Engineer: The target is a guanylate cyclase domain-containing protein from Crossiella, possibly just one domain of it: MSQHQPPPLPPYRAVLVADSRDHAGQGVRRPPDEAVPEVLCATFARIGHPELWQELTFQDSTADGHTLAMDTRHLPLLIDPYLQALHQELALRHRRAHGPALRHPLRLRISLSVGPLADTPHTTARGEAHNLVNAQSVRNLLCRTEPGVGFVAAILSDRVFTDVVRAGYTRLTPAEFTRTEVRVKQYHGTAYLHLPQHRP

The starting binder is a nanobody: QVQLQESGGGLVQPGGSLRLSCAASGTIKKSLVMGWYRQAPGKERELVASILSDGRAFYAESVEGRFTISRDNVKNTLYLQMNSLKPEDTAMYYCRDFTSNSWGQGTQVTVSS

Predicted structure:
């Protein structure tokens, strides 16, 4: 008689989802090499940690986005300095852009979650990050910034905010976040919004 | 799979210069980030410089202003120009392609009077 045992609990991971679609869900045609993964990778190099791209435990690309996961010890770094550095990287690329790209800057919504991660597409952390990145509140946050000035809007799960920001593991304080309630399909939850900005 | 081979190390006086080369067995055009590491005896390997596919470079504080990283996508070669060398720069220097996660075998740099 075979025993049907539950699978082992997968390791907890930090999960980041990036989405380049505008507030109406429209994508912008990009070159065949995905610009989103390149920008994410370059941002790790900008903060002096190019090796972290090789330490990703998971990545998955879509036409307009990218999902990555890594060890949870990197959660503080993914909030600060990563989000502000990502803004700086996108701003630089916009300043170097020519022609039609000046009218259609690459801008990203970013979600962060934490939890068990397996290779299946519907694990809790991965599913939560996808729901958060699609929240109307983070879409509105990015939409309210002027294209060519604002490039990143971020949304953190309640657990990430509580365990990392509120607990004091970043230079960013709770005052730099806005609490929001998220409803996406059957997902309900508290989350925290952040708009990275250039600081003198 | 890209294979990397360093050269150009050697013995040099303090204040001197060396240019390290890292030859790749194939194209590096698609390598998003490449870099140089060093490891002194008894110490951890540390990142010295990195360079993006678009030519932007980043440096460790200890070498900024003295070292220059560059890449030649025609010759498929990564370079490290090291000026104003100090005894503290003595180490085995390694080239890395972060995209393929390839490492070279290293080249020794020794700075002594």
């Amino acid at each position: 008689m075979s025993q049907h045992q539950p699978p082992p609990l997968p390791p907890y991971r930090a999960v980041l989802v990036a989405d380049s679609r505008d507030h109406a869900g429209q994508g912008v045609r990009r070159p065949p090499d995905e610009a989103v993964p390149e920008v994410l990778c370059a941002t790790f190099a900008r903060i002096g940690h190019p090796e972290l791209w090789q330490e990703l435990t998971f990545q998955d690309s879509t036409a307009d986005g990218h999902t990555l996961a890594m060890d949870t010890r990197h959660l503080p770094l993914l909030i600060d300095p990563y989000l502000q550095a990502l803004h700086q990287e996108l701003a630089l690329r916009h300043r170097r852009a020519h022609g039609p790209a000046l009218r259609h800057p690459l801008r990203l919504r970013i979600s962060l979650s934490v939890g068990p991660l397996a290779d299946t597409p519907h694990t809790t952390a991965r599913g939560e990050a996808h729901n958060l990145v699609n929240a109307q509140s983070v879409r509105n946050l990015l939409c309210r910034t002027e294209p060519g000035v604002g490039f990143v809007a971020a949304i953190l799960s309640d657990r990430v905010f509580t365990d990392v920001v509120r607990a004091g593991y970043t230079r960013l304080t709770p005052a730099e976040f806005t609490r929001t309630e998220v409803r996406v399909k059957q997902y309900h939850g508290t989350a925290y919004l952040h708009l990275p900005q250039h600081r003198p | 799979q890209v294979q990397l081979q360093e050269s150009g190390g050697g013995l040099v006086q303090p204040g001197g210069s060396l240019r390290l080369s890292c030859a790749a067995s194939g194209t590096i055009k698609k390598s998003l980030v490449m870099g140089w590491y060093r490891q002194a005896p008894g110490k951890e390997r540390e990142l010295v410089a990195s360079i993006l596919s678009d030519g932007r470079a980043f440096y460790a504080e200890s070498v900024e202003g003295r070292f220059t990283i560059s890449r030649d996508n025609v010759k498929n070669t990564l370079y490290l120009q090291m000026n104003s060398l100090k005894p503290e720069d003595t180490a085995m220097y390694y080239c890395r392609d972060f995209t393929s996660n390839s490492w070279g075998q290293g080249t020794q740099v020794t700075v002594s009077s």

Where does it sit?

Analyst: On a mostly helical surface, where the target's C41, A42, A45 and P50 offer nonpolar contact among charged and polar residues such as E38, R46, Q54, E89 and R96. Numbering is sequential along each chain and follows no antibody scheme. Every structure and effect here is predicted, with no binding measurements involved. Each variant is made from the template, the best design so far, and compared with it.

Engineer: What does F58→M in CDR2 do?

Analyst: Predicted affinity is lower. Phenylalanine rests against the target's A45 and R46, whereas methionine keeps only A45. A new hydrogen bond from binder S53 to target E38 apparently cannot compensate.

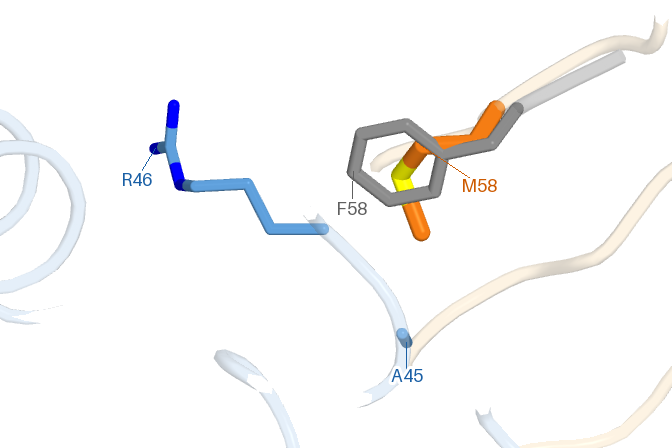
F58→M beside target A45 and R46, with the old side chain gray, the new one orange and target residues blue. Dashes in these pictures mark polar contacts in a single prediction; the discussion ignores those that don't recur across predictions.

Engineer: And F58→W?

Analyst: It is predicted to be deleterious too. The packing against target A45 and R46 gives way to an uncertain placement, so the larger ring may fit poorly. F58 stays.

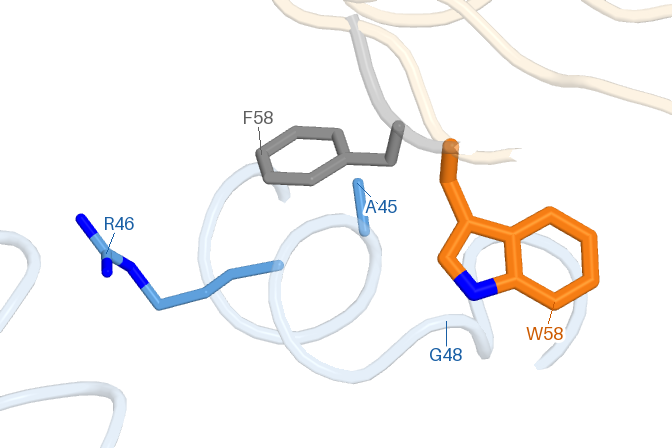
F58→W with target A45, R46 and G48.

Engineer: What about F98→I in CDR3?

Analyst: Predicted affinity is about the same. Isoleucine retains the contact with target P50 and the backbone hydrogen bond to Q54, but loses E51, while binder V33 loses target A45. Those losses seem tolerable, though the template keeps F98.

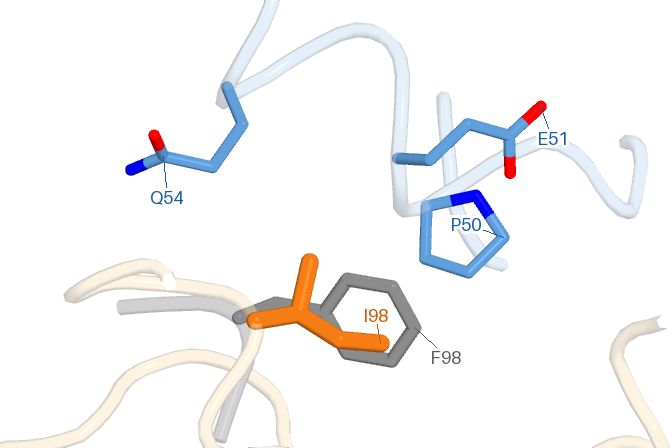
F98→I with target P50, E51 and Q54.

Engineer: How does S53→R in CDR2 fare?

Analyst: Predicted affinity is higher, and R53 enters the template. Serine only grazes target E38, while the long, positive arginine forms a salt bridge with it. That pairing may help, though so might simply having a larger side chain.

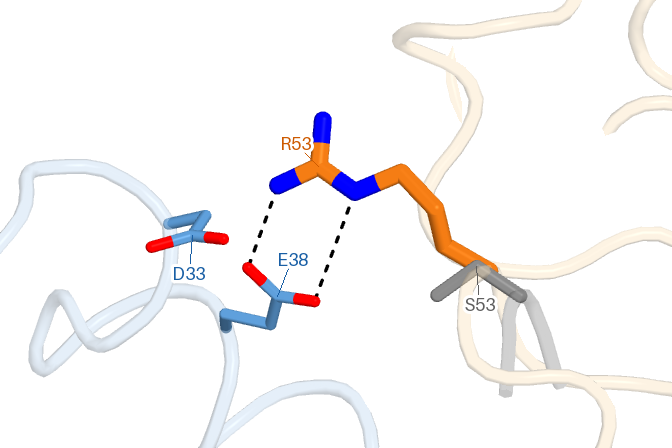
S53→R with target D33 and E38.

Engineer: And R56→I in the same loop?

Analyst: It is predicted to be strongly deleterious. Arginine forms a salt bridge with target E89 and lies against L92, despite the target's nearby positive R46, R93 and R96. With isoleucine, no reliable binding arrangement emerges. Its branching next to the backbone may be the difficulty, so this does not establish a need for charge.

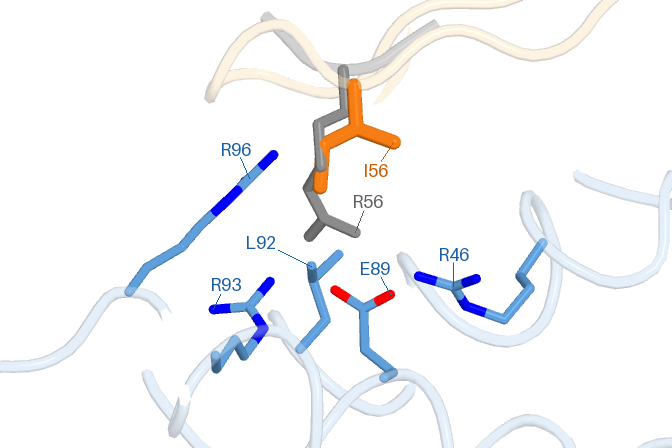
R56→I with target R46, E89, L92, R93 and R96.

Engineer: What comes of S100→T in CDR3?

Analyst: The mutation is predicted to be neutral. Serine has no persistent target contact, and threonine merely brushes target Q54, probably leaving its extra methyl little to do. S100 remains.

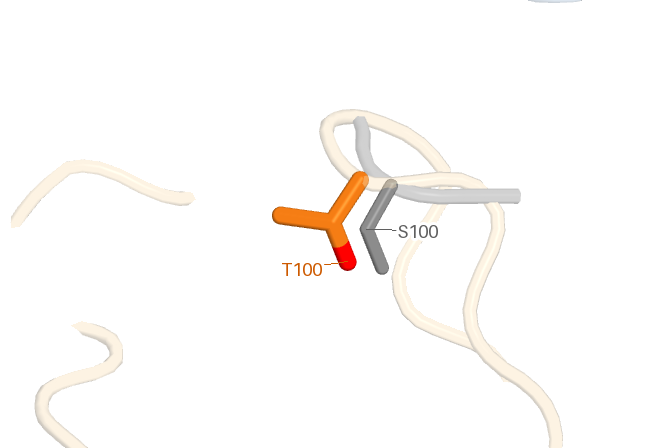
S100→T, with no target residue close enough to draw.

Engineer: What about F98→K?

Analyst: Predicted affinity is much lower. Phenylalanine covers target P50 and E51, but the lysine variant cannot be placed with confidence. Since isoleucine is tolerated, this spot seems to need nonpolar bulk, even with a glutamate nearby.

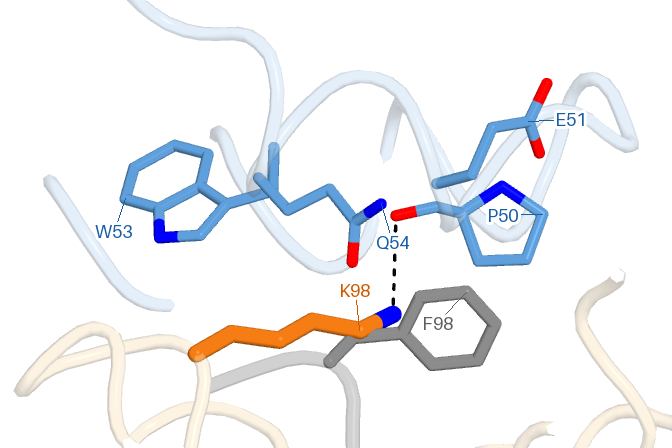
F98→K with target P50, E51, W53 and Q54.

Engineer: And next door, T99→P?

Analyst: That is predicted to be severely deleterious. T99 makes a backbone hydrogen bond to target Q54, and with proline the complex is poorly defined. Proline lacks an amide hydrogen and restricts the backbone, so it may distort this stretch of CDR3.

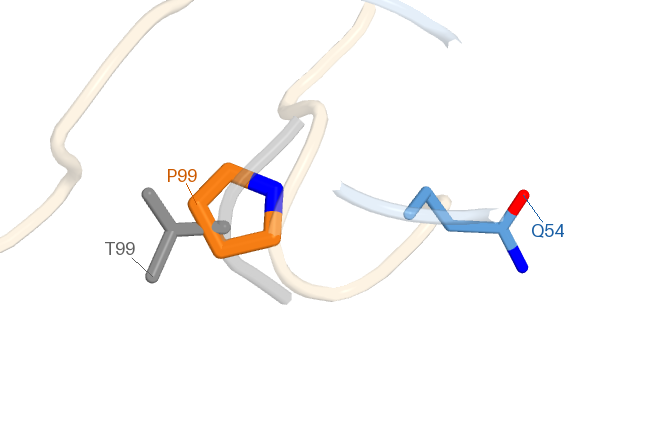
T99→P with target Q54.

Engineer: What does N101→L in CDR3 do?

Analyst: It leaves predicted affinity essentially unchanged. Both side chains lean on target Q54, suggesting that this contact needs no polar group. The template retains N101.

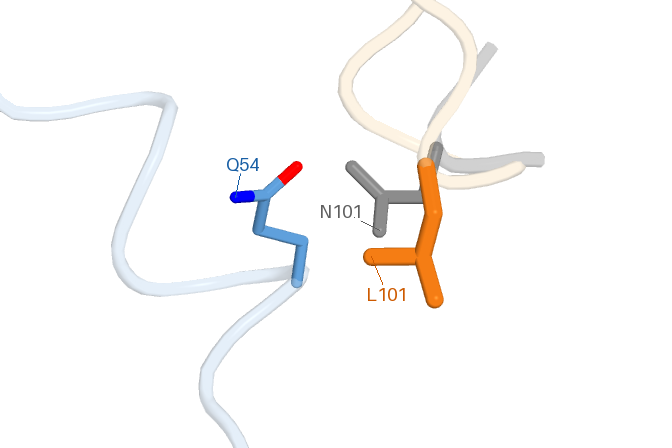
N101→L with target Q54.

Engineer: How about L52→F in CDR2?

Analyst: Predicted affinity is far lower. Leucine sits against target A42, whereas the phenylalanine variant finds no dependable fit. A rigid ring may be too bulky so close to the helix.

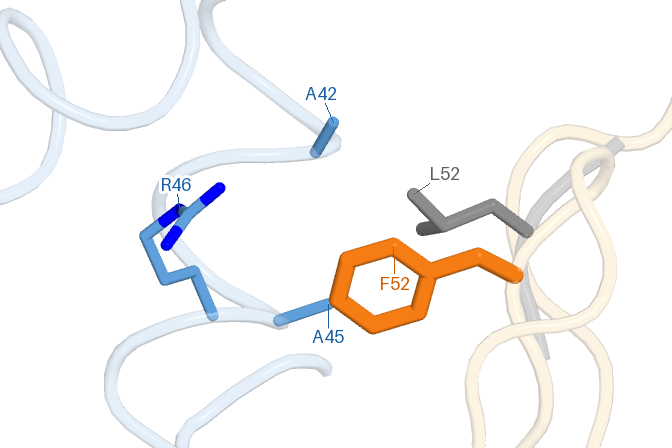
L52→F with target A42, A45 and R46.

Engineer: And A57→G, also in CDR2?

Analyst: It is predicted to be strongly beneficial, and G57 joins R53 in the template. Neither alanine nor glycine touches the target consistently, so contacts do not explain the gain. Glycine might allow a backbone shape that better seats its neighbours.

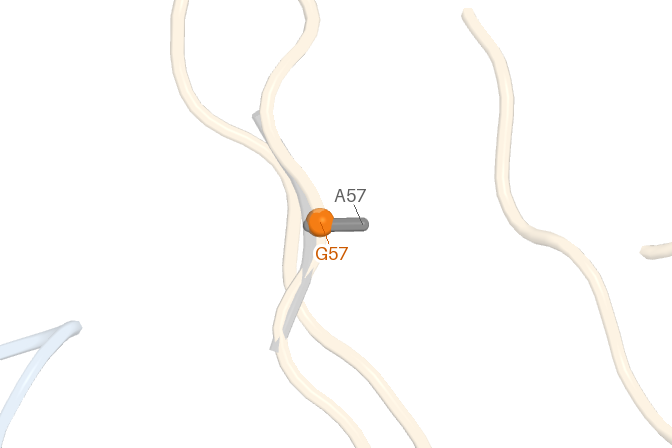
A57→G, with no target residue near enough to show.

Engineer: What happens with R53→Y?

Analyst: Predicted affinity holds roughly level. The salt bridge to target E38 disappears and tyrosine makes no lasting contact, so the bridge appears dispensable, at least alongside G57. R53 is retained.

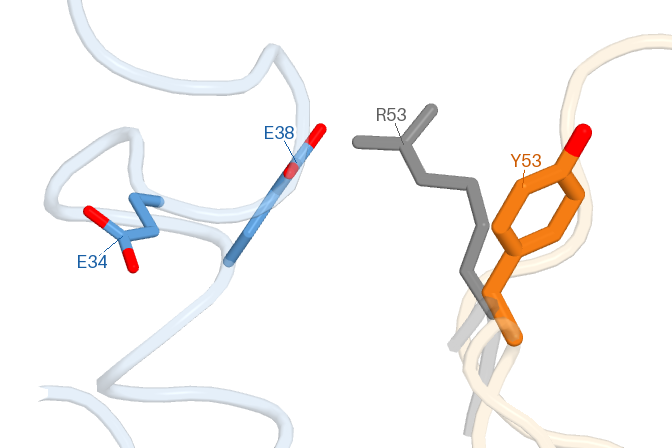
R53→Y with target E34 and E38.

Engineer: And S50→N in CDR2?

Analyst: This variant is predicted to be neutral. Serine scarcely reaches target A45 and P50. Asparagine packs against both and hydrogen-bonds to the A45 backbone, while binder L47 gains target G48. The cost of burying a polar amide may cancel these gains, and S50 stays.

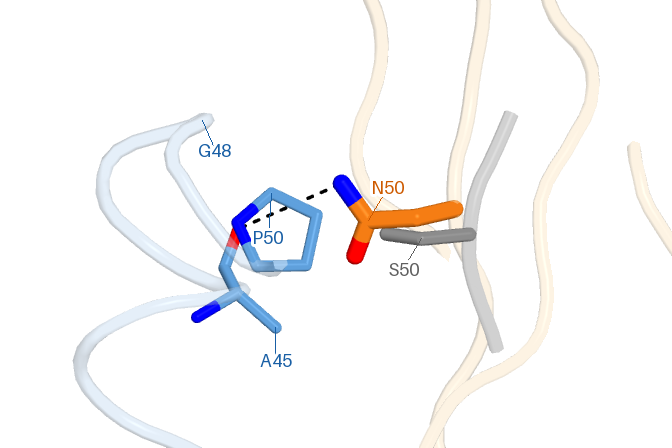
S50→N with target A45, G48 and P50.

Engineer: What about L32→W in CDR1?

Analyst: Predicted affinity is higher, so W32 is carried forward. Leucine contacts the target's E38, C41 and W53. Tryptophan keeps these and extends to E34 and P37, and its broad ring plausibly helps by covering more surface.

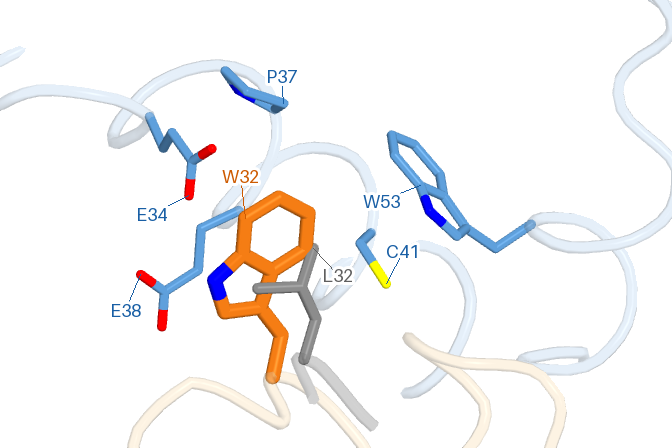
L32→W with target E34, P37, E38, C41 and W53.

Engineer: How does S50→T compare?

Analyst: There is no appreciable change in predicted affinity. Threonine replaces glancing contacts at target A45 and P50 with firmer packing on P50 alone, apparently too little to matter. The template keeps serine.

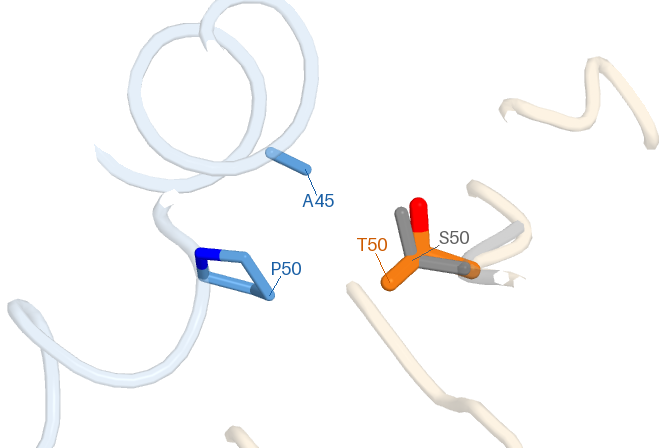
S50→T with target A45 and P50.

Engineer: And R56→L?

Analyst: It is predicted to be neutral, and R56 remains. Leucine keeps the contact with target L92 and gives up the E89 salt bridge, perhaps offset by less repulsion from the target's arginines. It branches farther from the backbone than isoleucine, which could explain their different outcomes, but the template has also changed between them.

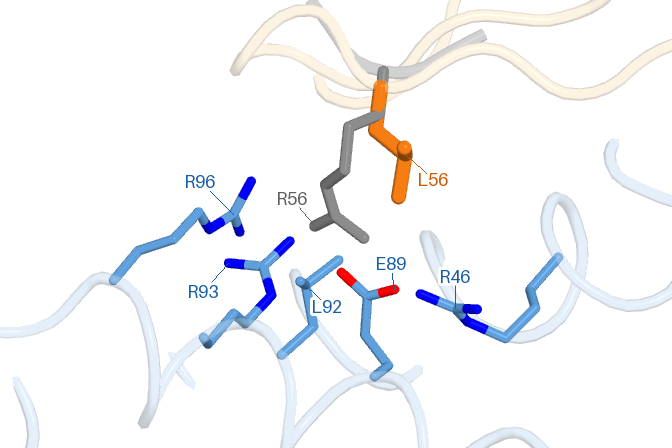
R56→L with target R46, E89, L92, R93 and R96.

Engineer: What does S50→Q do?

Analyst: Predicted affinity is much lower. Like asparagine, glutamine turns serine's light touch into packing on target A45 and P50, with a hydrogen bond to the A45 backbone. However, binder W32 loses target E34. The longer side chain may shift the binder, though the contacts hardly explain so large a drop.

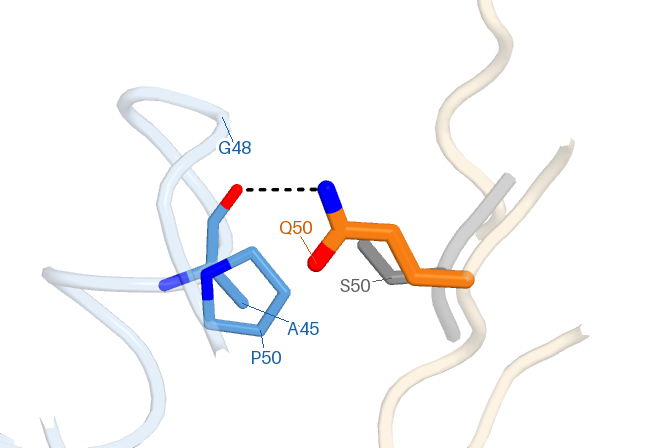
S50→Q with target A45, G48 and P50.

Engineer: And R96→H in the binder's CDR3?

Analyst: The mutation is predicted to be neutral and is not kept. Arginine only skims target E51 and Q54. Histidine hydrogen-bonds to Q54, as binder N101 now does, while binder T99 loses its backbone bond there. This looks like an even exchange.

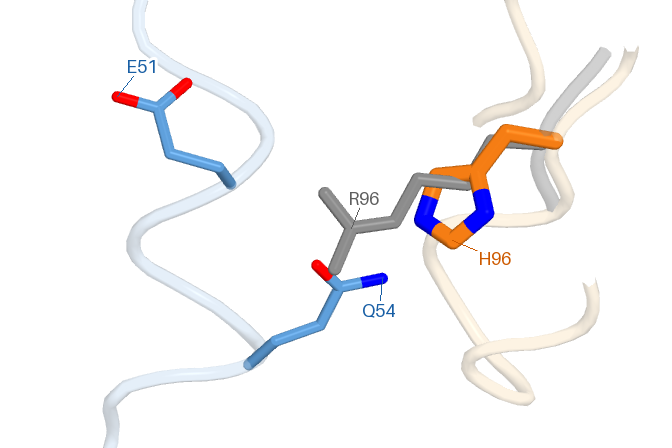
Binder R96→H with target E51 and Q54.

Engineer: Which design is best overall?

Analyst: The one carrying L32→W, S53→R and A57→G. Its predicted affinity is much higher than the starting nanobody's, and its interface is modelled with confidence.

Its sequence is: QVQLQESGGGLVQPGGSLRLSCAASGTIKKSWVMGWYRQAPGKERELVASILRDGRGFYAESVEGRFTISRDNVKNTLYLQMNSLKPEDTAMYYCRDFTSNSWGQGTQVTVSS

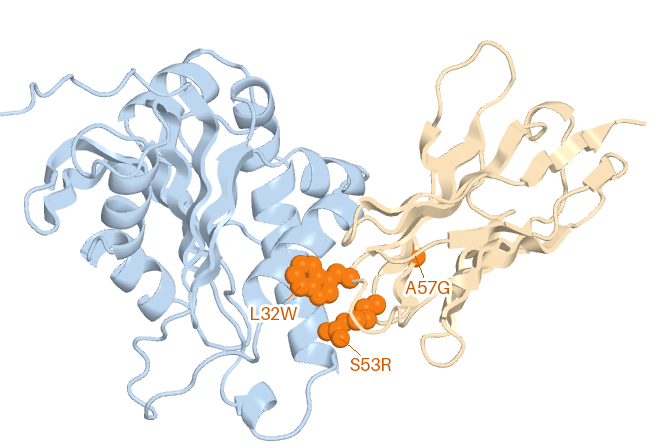
The whole final complex, with the target pale blue, the binder pale orange and side chains that differ from the start as orange spheres.

Engineer: What does this target want from a binder?

Analyst: The predictions favor nonpolar side chains of well-matched size. Binder W32 spreads over the target around P37 and C41, and binder V33 meets C41 and A45. Target A42 suits leucine at binder position 52, and target A45 and R46 suit phenylalanine at 58. Target P50 takes binder L47 and a hydrophobic residue at 98, either phenylalanine or isoleucine. Glycine at 57 gives the largest predicted gain without any steady contact.

Around this patch, binder F98 and T99 make backbone hydrogen bonds to target Q54. Binder R53, D54 and R56 pair with target E38, R96 and E89 respectively, although tyrosine at 53 or leucine at 56 serves about as well.

In the binder, the predictions disfavor methionine or tryptophan at 58, and more strongly glutamine at 50, phenylalanine at 52, isoleucine at 56, lysine at 98 and proline at 99.